The target was a pyridoxamine 5'-phosphate oxidase N-terminal domain-containing protein from a Patescibacteria bacterium.

Target sequence: MNLSKQQQDTILRASSKALATYSDIHGLNVVPVSTINMVNHHVVLCNYFMNKTHENIVHDHHVALACWSDGCGIQMKGTAQYHESGDLFEHMREGVARIHPERTLRGIIVITVDHIFDISLPNGV

Starting minibinder: NQEEGFGASSEEKERYIAAAARLFVYVMQMGKSGDKEFADRKLEEIVKEMPNSKMVKRFRELFESMMKQFQQ

Nothing was measured at the bench: all structures and effects on binding are a model's predictions.

Round 1 tried A21E+Y26F, which ranked far worse than the starting design and was dropped. On binder helix 1, A21 had rested against target A64 and Y26 against target W68; the variant could not be placed reliably. Forcing a charged glutamate into a close contact between alanines seemed more damaging than removing a hydroxyl, but the mutations were not separated.

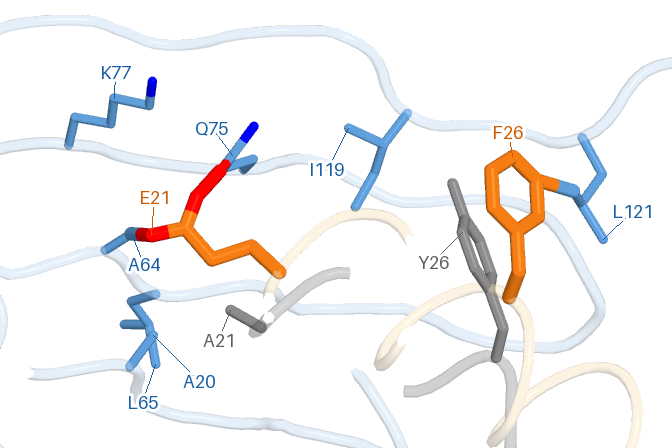
A21E+Y26F near target A64, Q75 and I119, with old side chains gray, new ones orange and target residues blue. The close-ups each come from a single predicted structure, whose polar contacts are dashed; some don't hold up in repeat predictions, and the text doesn't count them.

In round 2, A8L ranked better and became the working design. This binder loop position made no lasting contact with the target as either alanine or leucine. Elsewhere, binder I17 gained target T21 and Y22, and binder A18 exchanged its packing against target Q75 for a backbone hydrogen bond. Binder F6 and K13 stopped packing against target Y22 and D60, respectively. Any benefit from the leucine was presumably indirect.

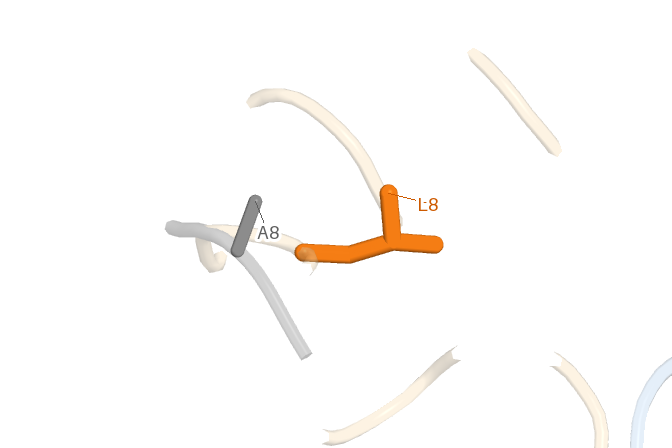
A8L, with no target residue near enough to be drawn.

Round 3 made V25L, and computed binding went down sharply. In helix 1, leucine met the same target residues as valine: S16, K17, A18, A66 and W68. However, binder A18 and R22 lost their hydrogen bonds to target Q75, as did binder Q29 to the backbone of target D70. The longer side chain may have propped the helix away from these partners. V25 was kept.

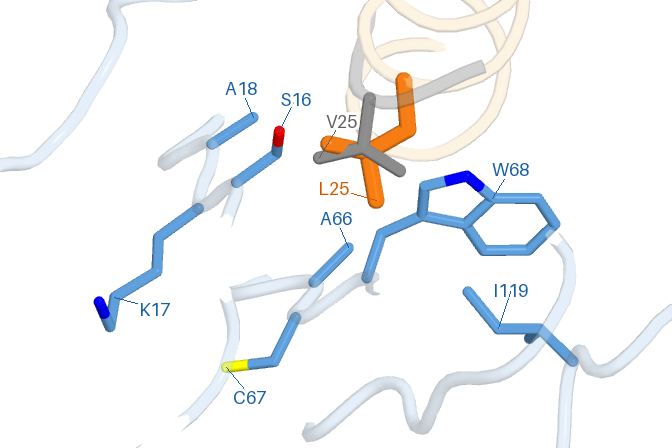
V25L beside target S16, K17, A18, A66 and W68.

Round 4 combined E3V+I17H+A18P+R22S, which was predicted to bind far worse and was discarded. Binder loop residue E3 had only grazed target Y22, but the others sat on the contact face of helix 1. I17 had filled a patch including target A20, L28 and A64, while binder A18 and R22 had hydrogen-bonded to target Q75. No dependable pose emerged. A polar histidine, a helix-breaking proline or a serine too short to reach could each have contributed.

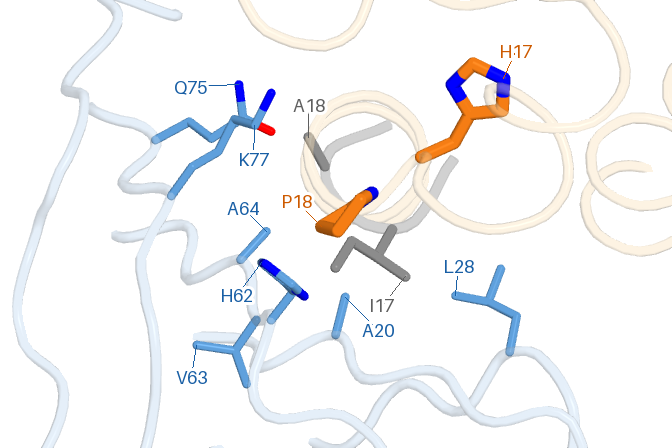
I17H+A18P with target A20, L28, A64, Q75 and K77.

With A18L+K42R in round 5, the design ranked far worse, and neither mutation was kept. Binder A18 had lain against target K77 with its backbone bonded to target Q75, whereas K42 in helix 2 had only brushed target L121. The variant's placement was uncertain. Such a close backbone approach probably left little room for leucine, although K42R could not be excluded.

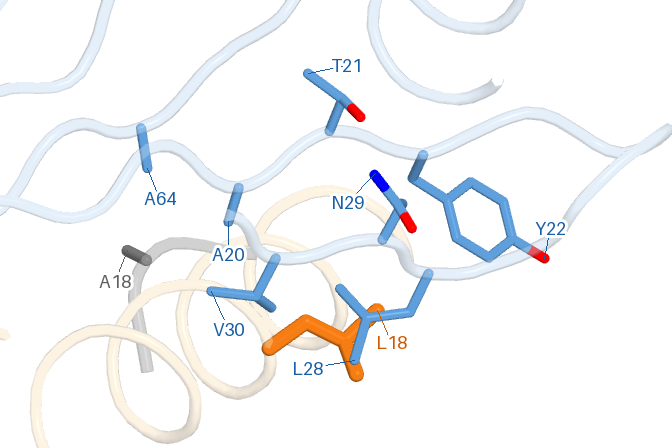
A18L laid onto the earlier design's pose, with target A20, Y22, L28, V30 and A64.

Round 6 tested I17V, and computed binding went down a long way. Valine in helix 1 still touched target A20, T21, Y22, V63 and A64, but no longer reached L28 or H62. Binder F38 also came off target W68. Isoleucine's extra carbon appeared to help seat this version of the binder, and I17 stayed.

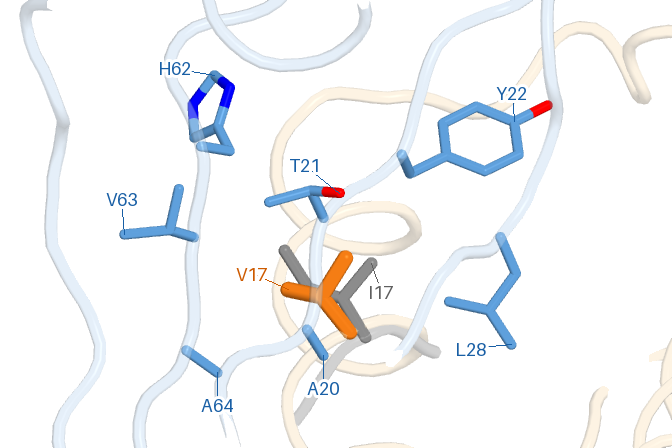
I17V among target A20, Y22, L28, H62 and A64.

In round 7, S10D ranked about the same and was not adopted. Serine and aspartate alike, early in helix 1, only skimmed target H62. Binder K13 picked up packing against target D60 and H62, without evident benefit. The position seemed peripheral enough to accept a negative charge.

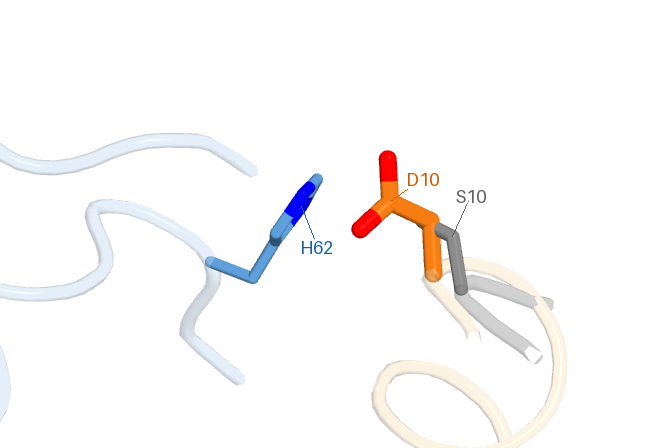
S10D next to target H62.

Round 8 introduced K13N, which was predicted to bind far worse. The helix 1 lysine had lain against target Y22, and with asparagine no convincing complex formed. Lysine's long aliphatic stem can cover an aromatic ring in a way that a short polar amide cannot, which may explain the loss. The working design kept K13.

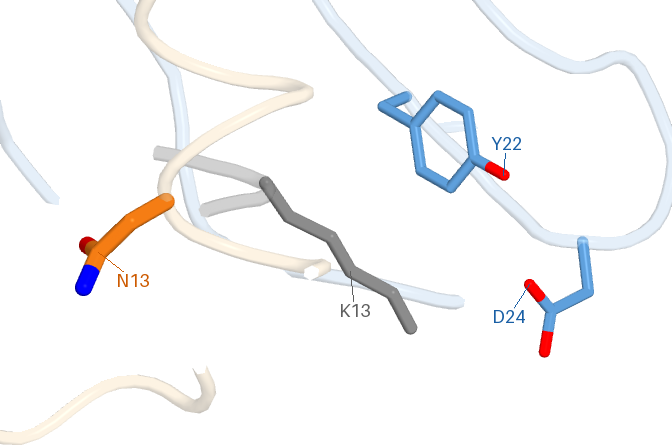
K13N laid onto the earlier design's pose, near target Y22 and D24.

Round 9 paired E14D+F38E; computed binding went down steeply, and the pair was rejected. E14 in helix 1 had packed against and hydrogen-bonded to target H62, while F38 in helix 2 had leaned on target W68. The variant had no trustworthy pose. Either the shorter acid or the exchange of an aromatic ring for a charge could have been responsible.

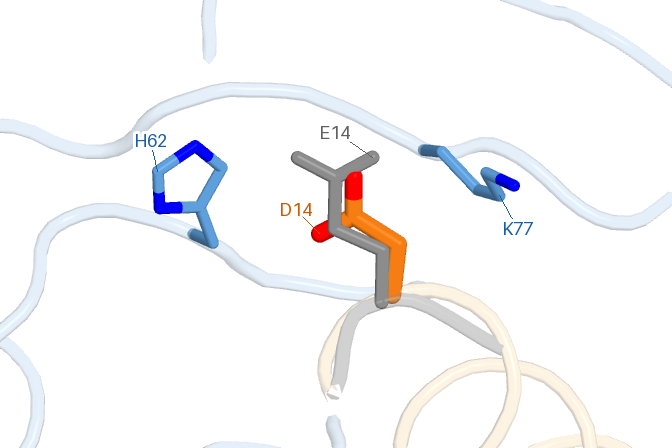
E14D with target H62 and K77.

In round 10, F24L+R58Q was predicted to bind better, and both mutations entered the working design. Leucine in helix 1 retained phenylalanine's contacts with target A18, V30, V31 and P32, while position 58 in helix 3 had no persistent contact before or after. Binder F6 regained packing against target Y22, and binder A18 against target Q75. A smaller aliphatic side chain may have fitted this nonpolar patch more comfortably, but F24L was not tested alone.

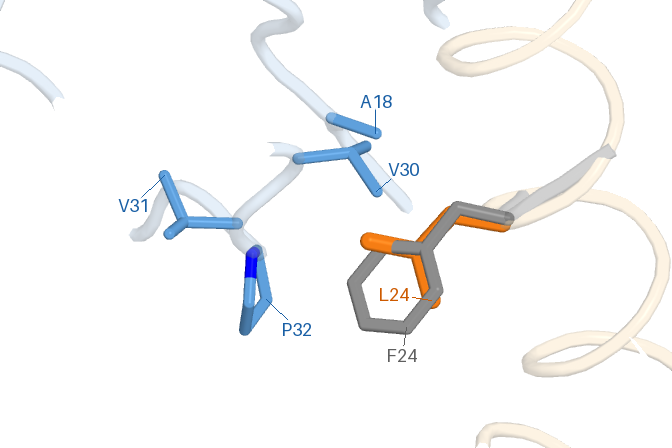
F24L against target A18, V30, V31 and P32.

Round 11 tried K13R+L24Y+M28I+L62K, which ranked far worse and was set aside. In helix 1, K13 had touched target Y22 and formed a salt bridge with D60, L24 had covered the patch around target V30, and M28 had met target S16 and P32. L62 had reached target V30 from helix 3. The variant could not be docked with confidence. A bulky tyrosine and a charged lysine plausibly suited that nonpolar surface poorly, though any of the mutations could have mattered.

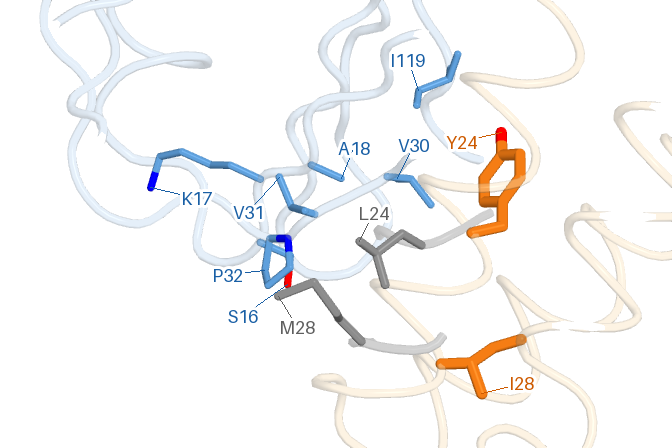
L24Y+M28I laid onto the earlier design's pose, with target S16, A18, V30 and P32.

Round 12 brought F6L+Y16M+G31A+S33T, and computed binding went up, making this the working design. In helix 1, Y16 had touched target L28, and methionine reached Y22 as well. Binder loop residue 6 gave up its own contact with target Y22, and binder I17 lost target H62. Binder positions 31 and 33 stayed clear of the target. Flexible methionine may have taken over the tyrosine contact, and alanine may have steadied the helix relative to glycine, but neither effect was isolated.

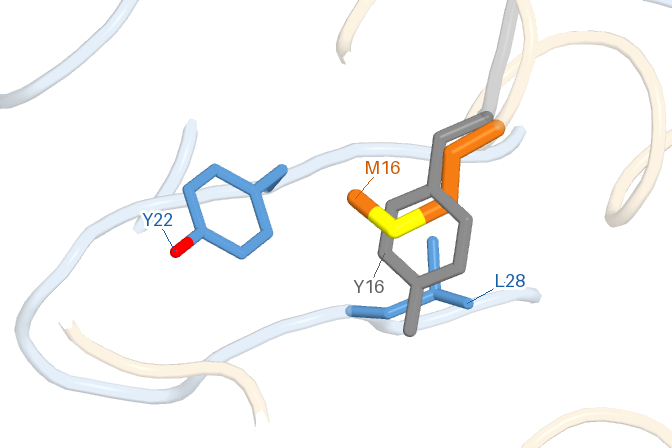
Y16M beside target Y22 and L28.

In round 13, G5P+I17V left computed binding essentially unchanged and was not carried forward. Proline removed the binder loop's faint contact with target Y22 and D24. Valine kept isoleucine's contacts with target A20, Y22, V63 and A64, and added T21. Unlike in round 6, I17 was already out of touch with target L28 and H62, so shortening it perhaps cost less. Compensation by G5P was also possible.

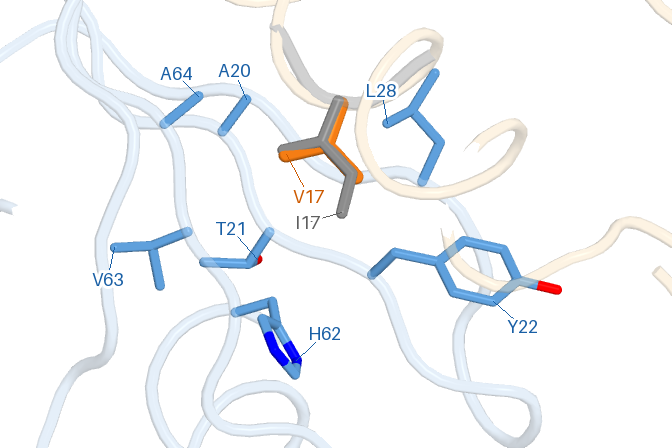
I17V with target A20, T21, Y22, V63 and A64.

Round 14 made E14S, which ranked level with the working design. The helix 1 glutamate had rested on target H62; serine instead hydrogen-bonded to target K77, and binder K32 gained a hydrogen bond to the backbone of target S15. The new polar contacts apparently offset the lost one, and E14 remained.

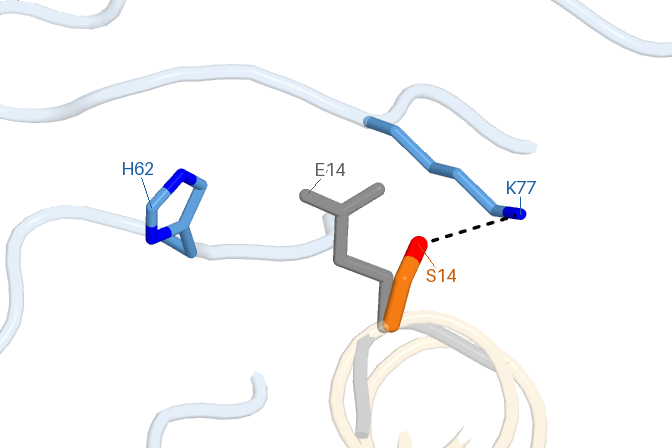
E14S near target H62 and K77.

In round 15, M16Y+R22M+Y26F+F59I was predicted to bind about as well, and the working design stood. Tyrosine at binder position 16 now touched both target Y22 and L28, suggesting that methionine was not essential. M22 preserved arginine's packing against target Q75 and I119 without the hydrogen bond, and F26 kept target W68 while adding I119. In helix 3, I59 lost phenylalanine's contact with target L28. Binder I17 gained target T21, and binder F38 lost target L121. Gains and losses may have cancelled, and the tolerance of Y26F here pointed toward A21E as the problem in round 1.

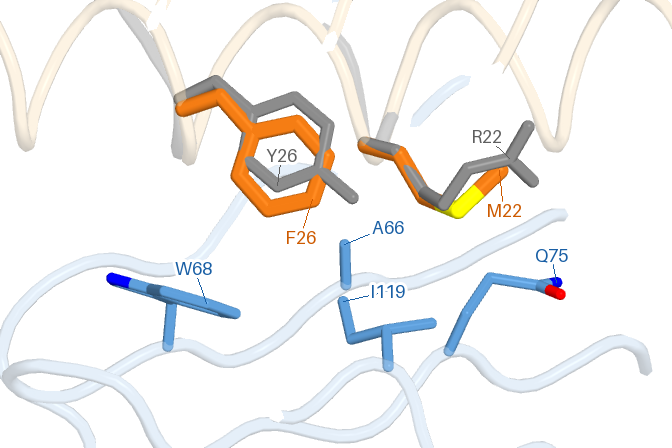
R22M+Y26F beside target A66, W68, Q75 and I119.

Round 16 combined A19P+A21I+V25I+Q58M, which ranked far worse and was abandoned. Binder A21 had faced target A64, and V25 had nestled among target S16, K17, A18, A66 and W68. Binder A19 and Q58 had made only glancing contact with target Q75 and L28, respectively. No reliable pose was found. A proline in the middle of helix 1 and added bulk at closely packed positions were both plausible causes.

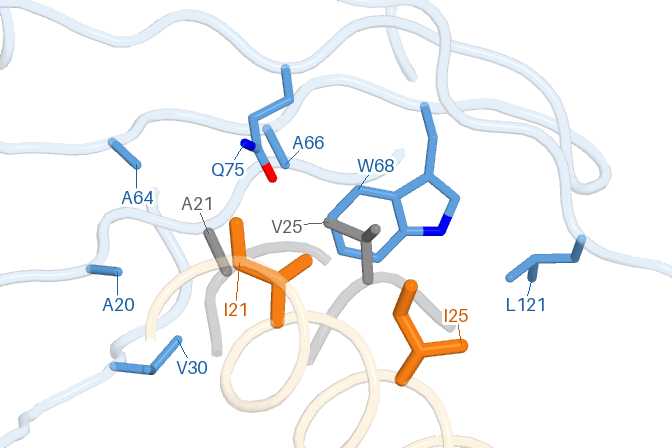
V25I+A21I with target A20, A64, A66 and W68.

With A21V in round 17, computed binding went down markedly. The binder shifted, and valine met target A18, A66 and Q75 in place of alanine's partner, A64. Binder I17 gained target T21 and H62, and binder M28 gained target W68. However, binder A18 came off target Q75, binder A20 left target V30, and R22 lost its hydrogen bond to target Q75. Even a modest branched side chain seemed too large for the original seating of helix 1, so A21 was retained.

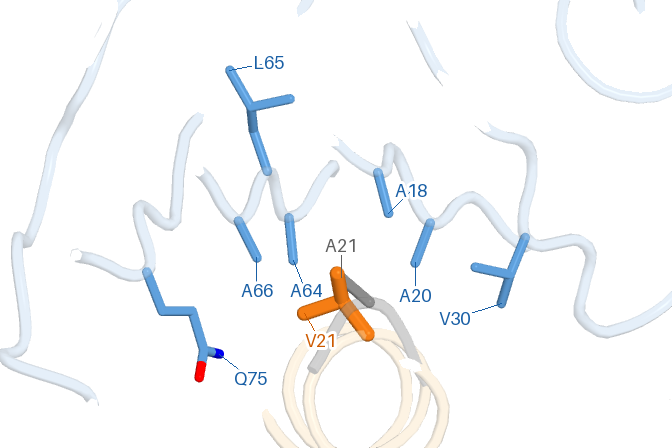
A21V among target A18, A64, A66 and Q75.

Round 18 tested E4N+F38I, which was predicted to bind far worse and was not kept. Binder loop residue 4 went from no stable contact to a light touch on target D24. In helix 2, F38 had packed against target W68 and L121, whereas isoleucine merely grazed L121. Binder I17 regained target L28 and H62, which did not rescue the design. Together with round 9, this suggested that the ring at position 38 mattered, although it was never mutated alone.

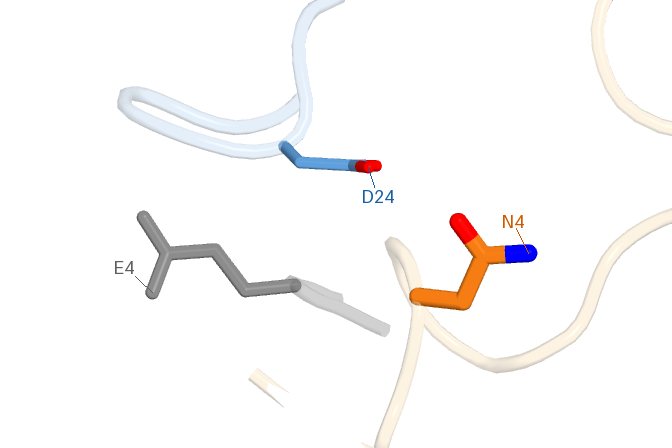
E4N near target D24, with the old binder laid onto the new pose.

The best design was the one from round 12, carrying F6L+A8L+Y16M+F24L+G31A+S33T+R58Q. It ranked far better than the start, and its interface was predicted with confidence.

Final sequence: NQEEGLGLSSEEKERMIAAAARLLVYVMQMAKTGDKEFADRKLEEIVKEMPNSKMVKQFRELFESMMKQFQQ

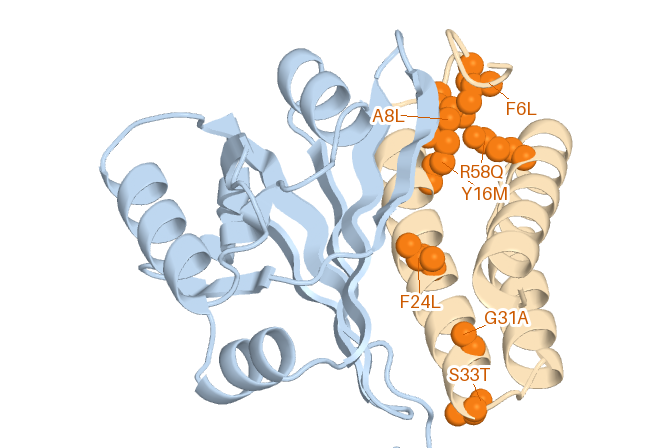
The whole final complex, with the target pale blue, the binder pale orange and side chains that differ from the start as orange spheres.

The predictions favored a binder whose helix 1 lay close against the target's strands. That fit called for small residues at binder A18, by target Q75 and K77, and at binder A21, against target A64, with valine preferred to leucine at position 25. Medium aliphatic side chains suited binder position 17, by target A20 and V63, and position 24, by target V30 and P32; isoleucine was the safer choice at 17, since valine was tolerated in only one setting. Around this core, the favored binder had a long K13 on target Y22, methionine or tyrosine at 16 over target Y22 and L28, and aromatic rings at 26 and 38 against target W68. Binder R22, Q29 and K32 supplied hydrogen bonds, though methionine was tolerated at 22 alongside other mutations, and Q29 and K32 were never varied. Binder positions 10 and 14 each accepted another polar residue.

The clearest things to avoid, by these predictions, were extra bulk at binder positions 21 and 25 and shortening K13 to asparagine. Combined mutations also argued, less directly, against proline within helix 1, a large residue at 18, polar or charged groups facing target V30, and loss of the ring at binder position 38.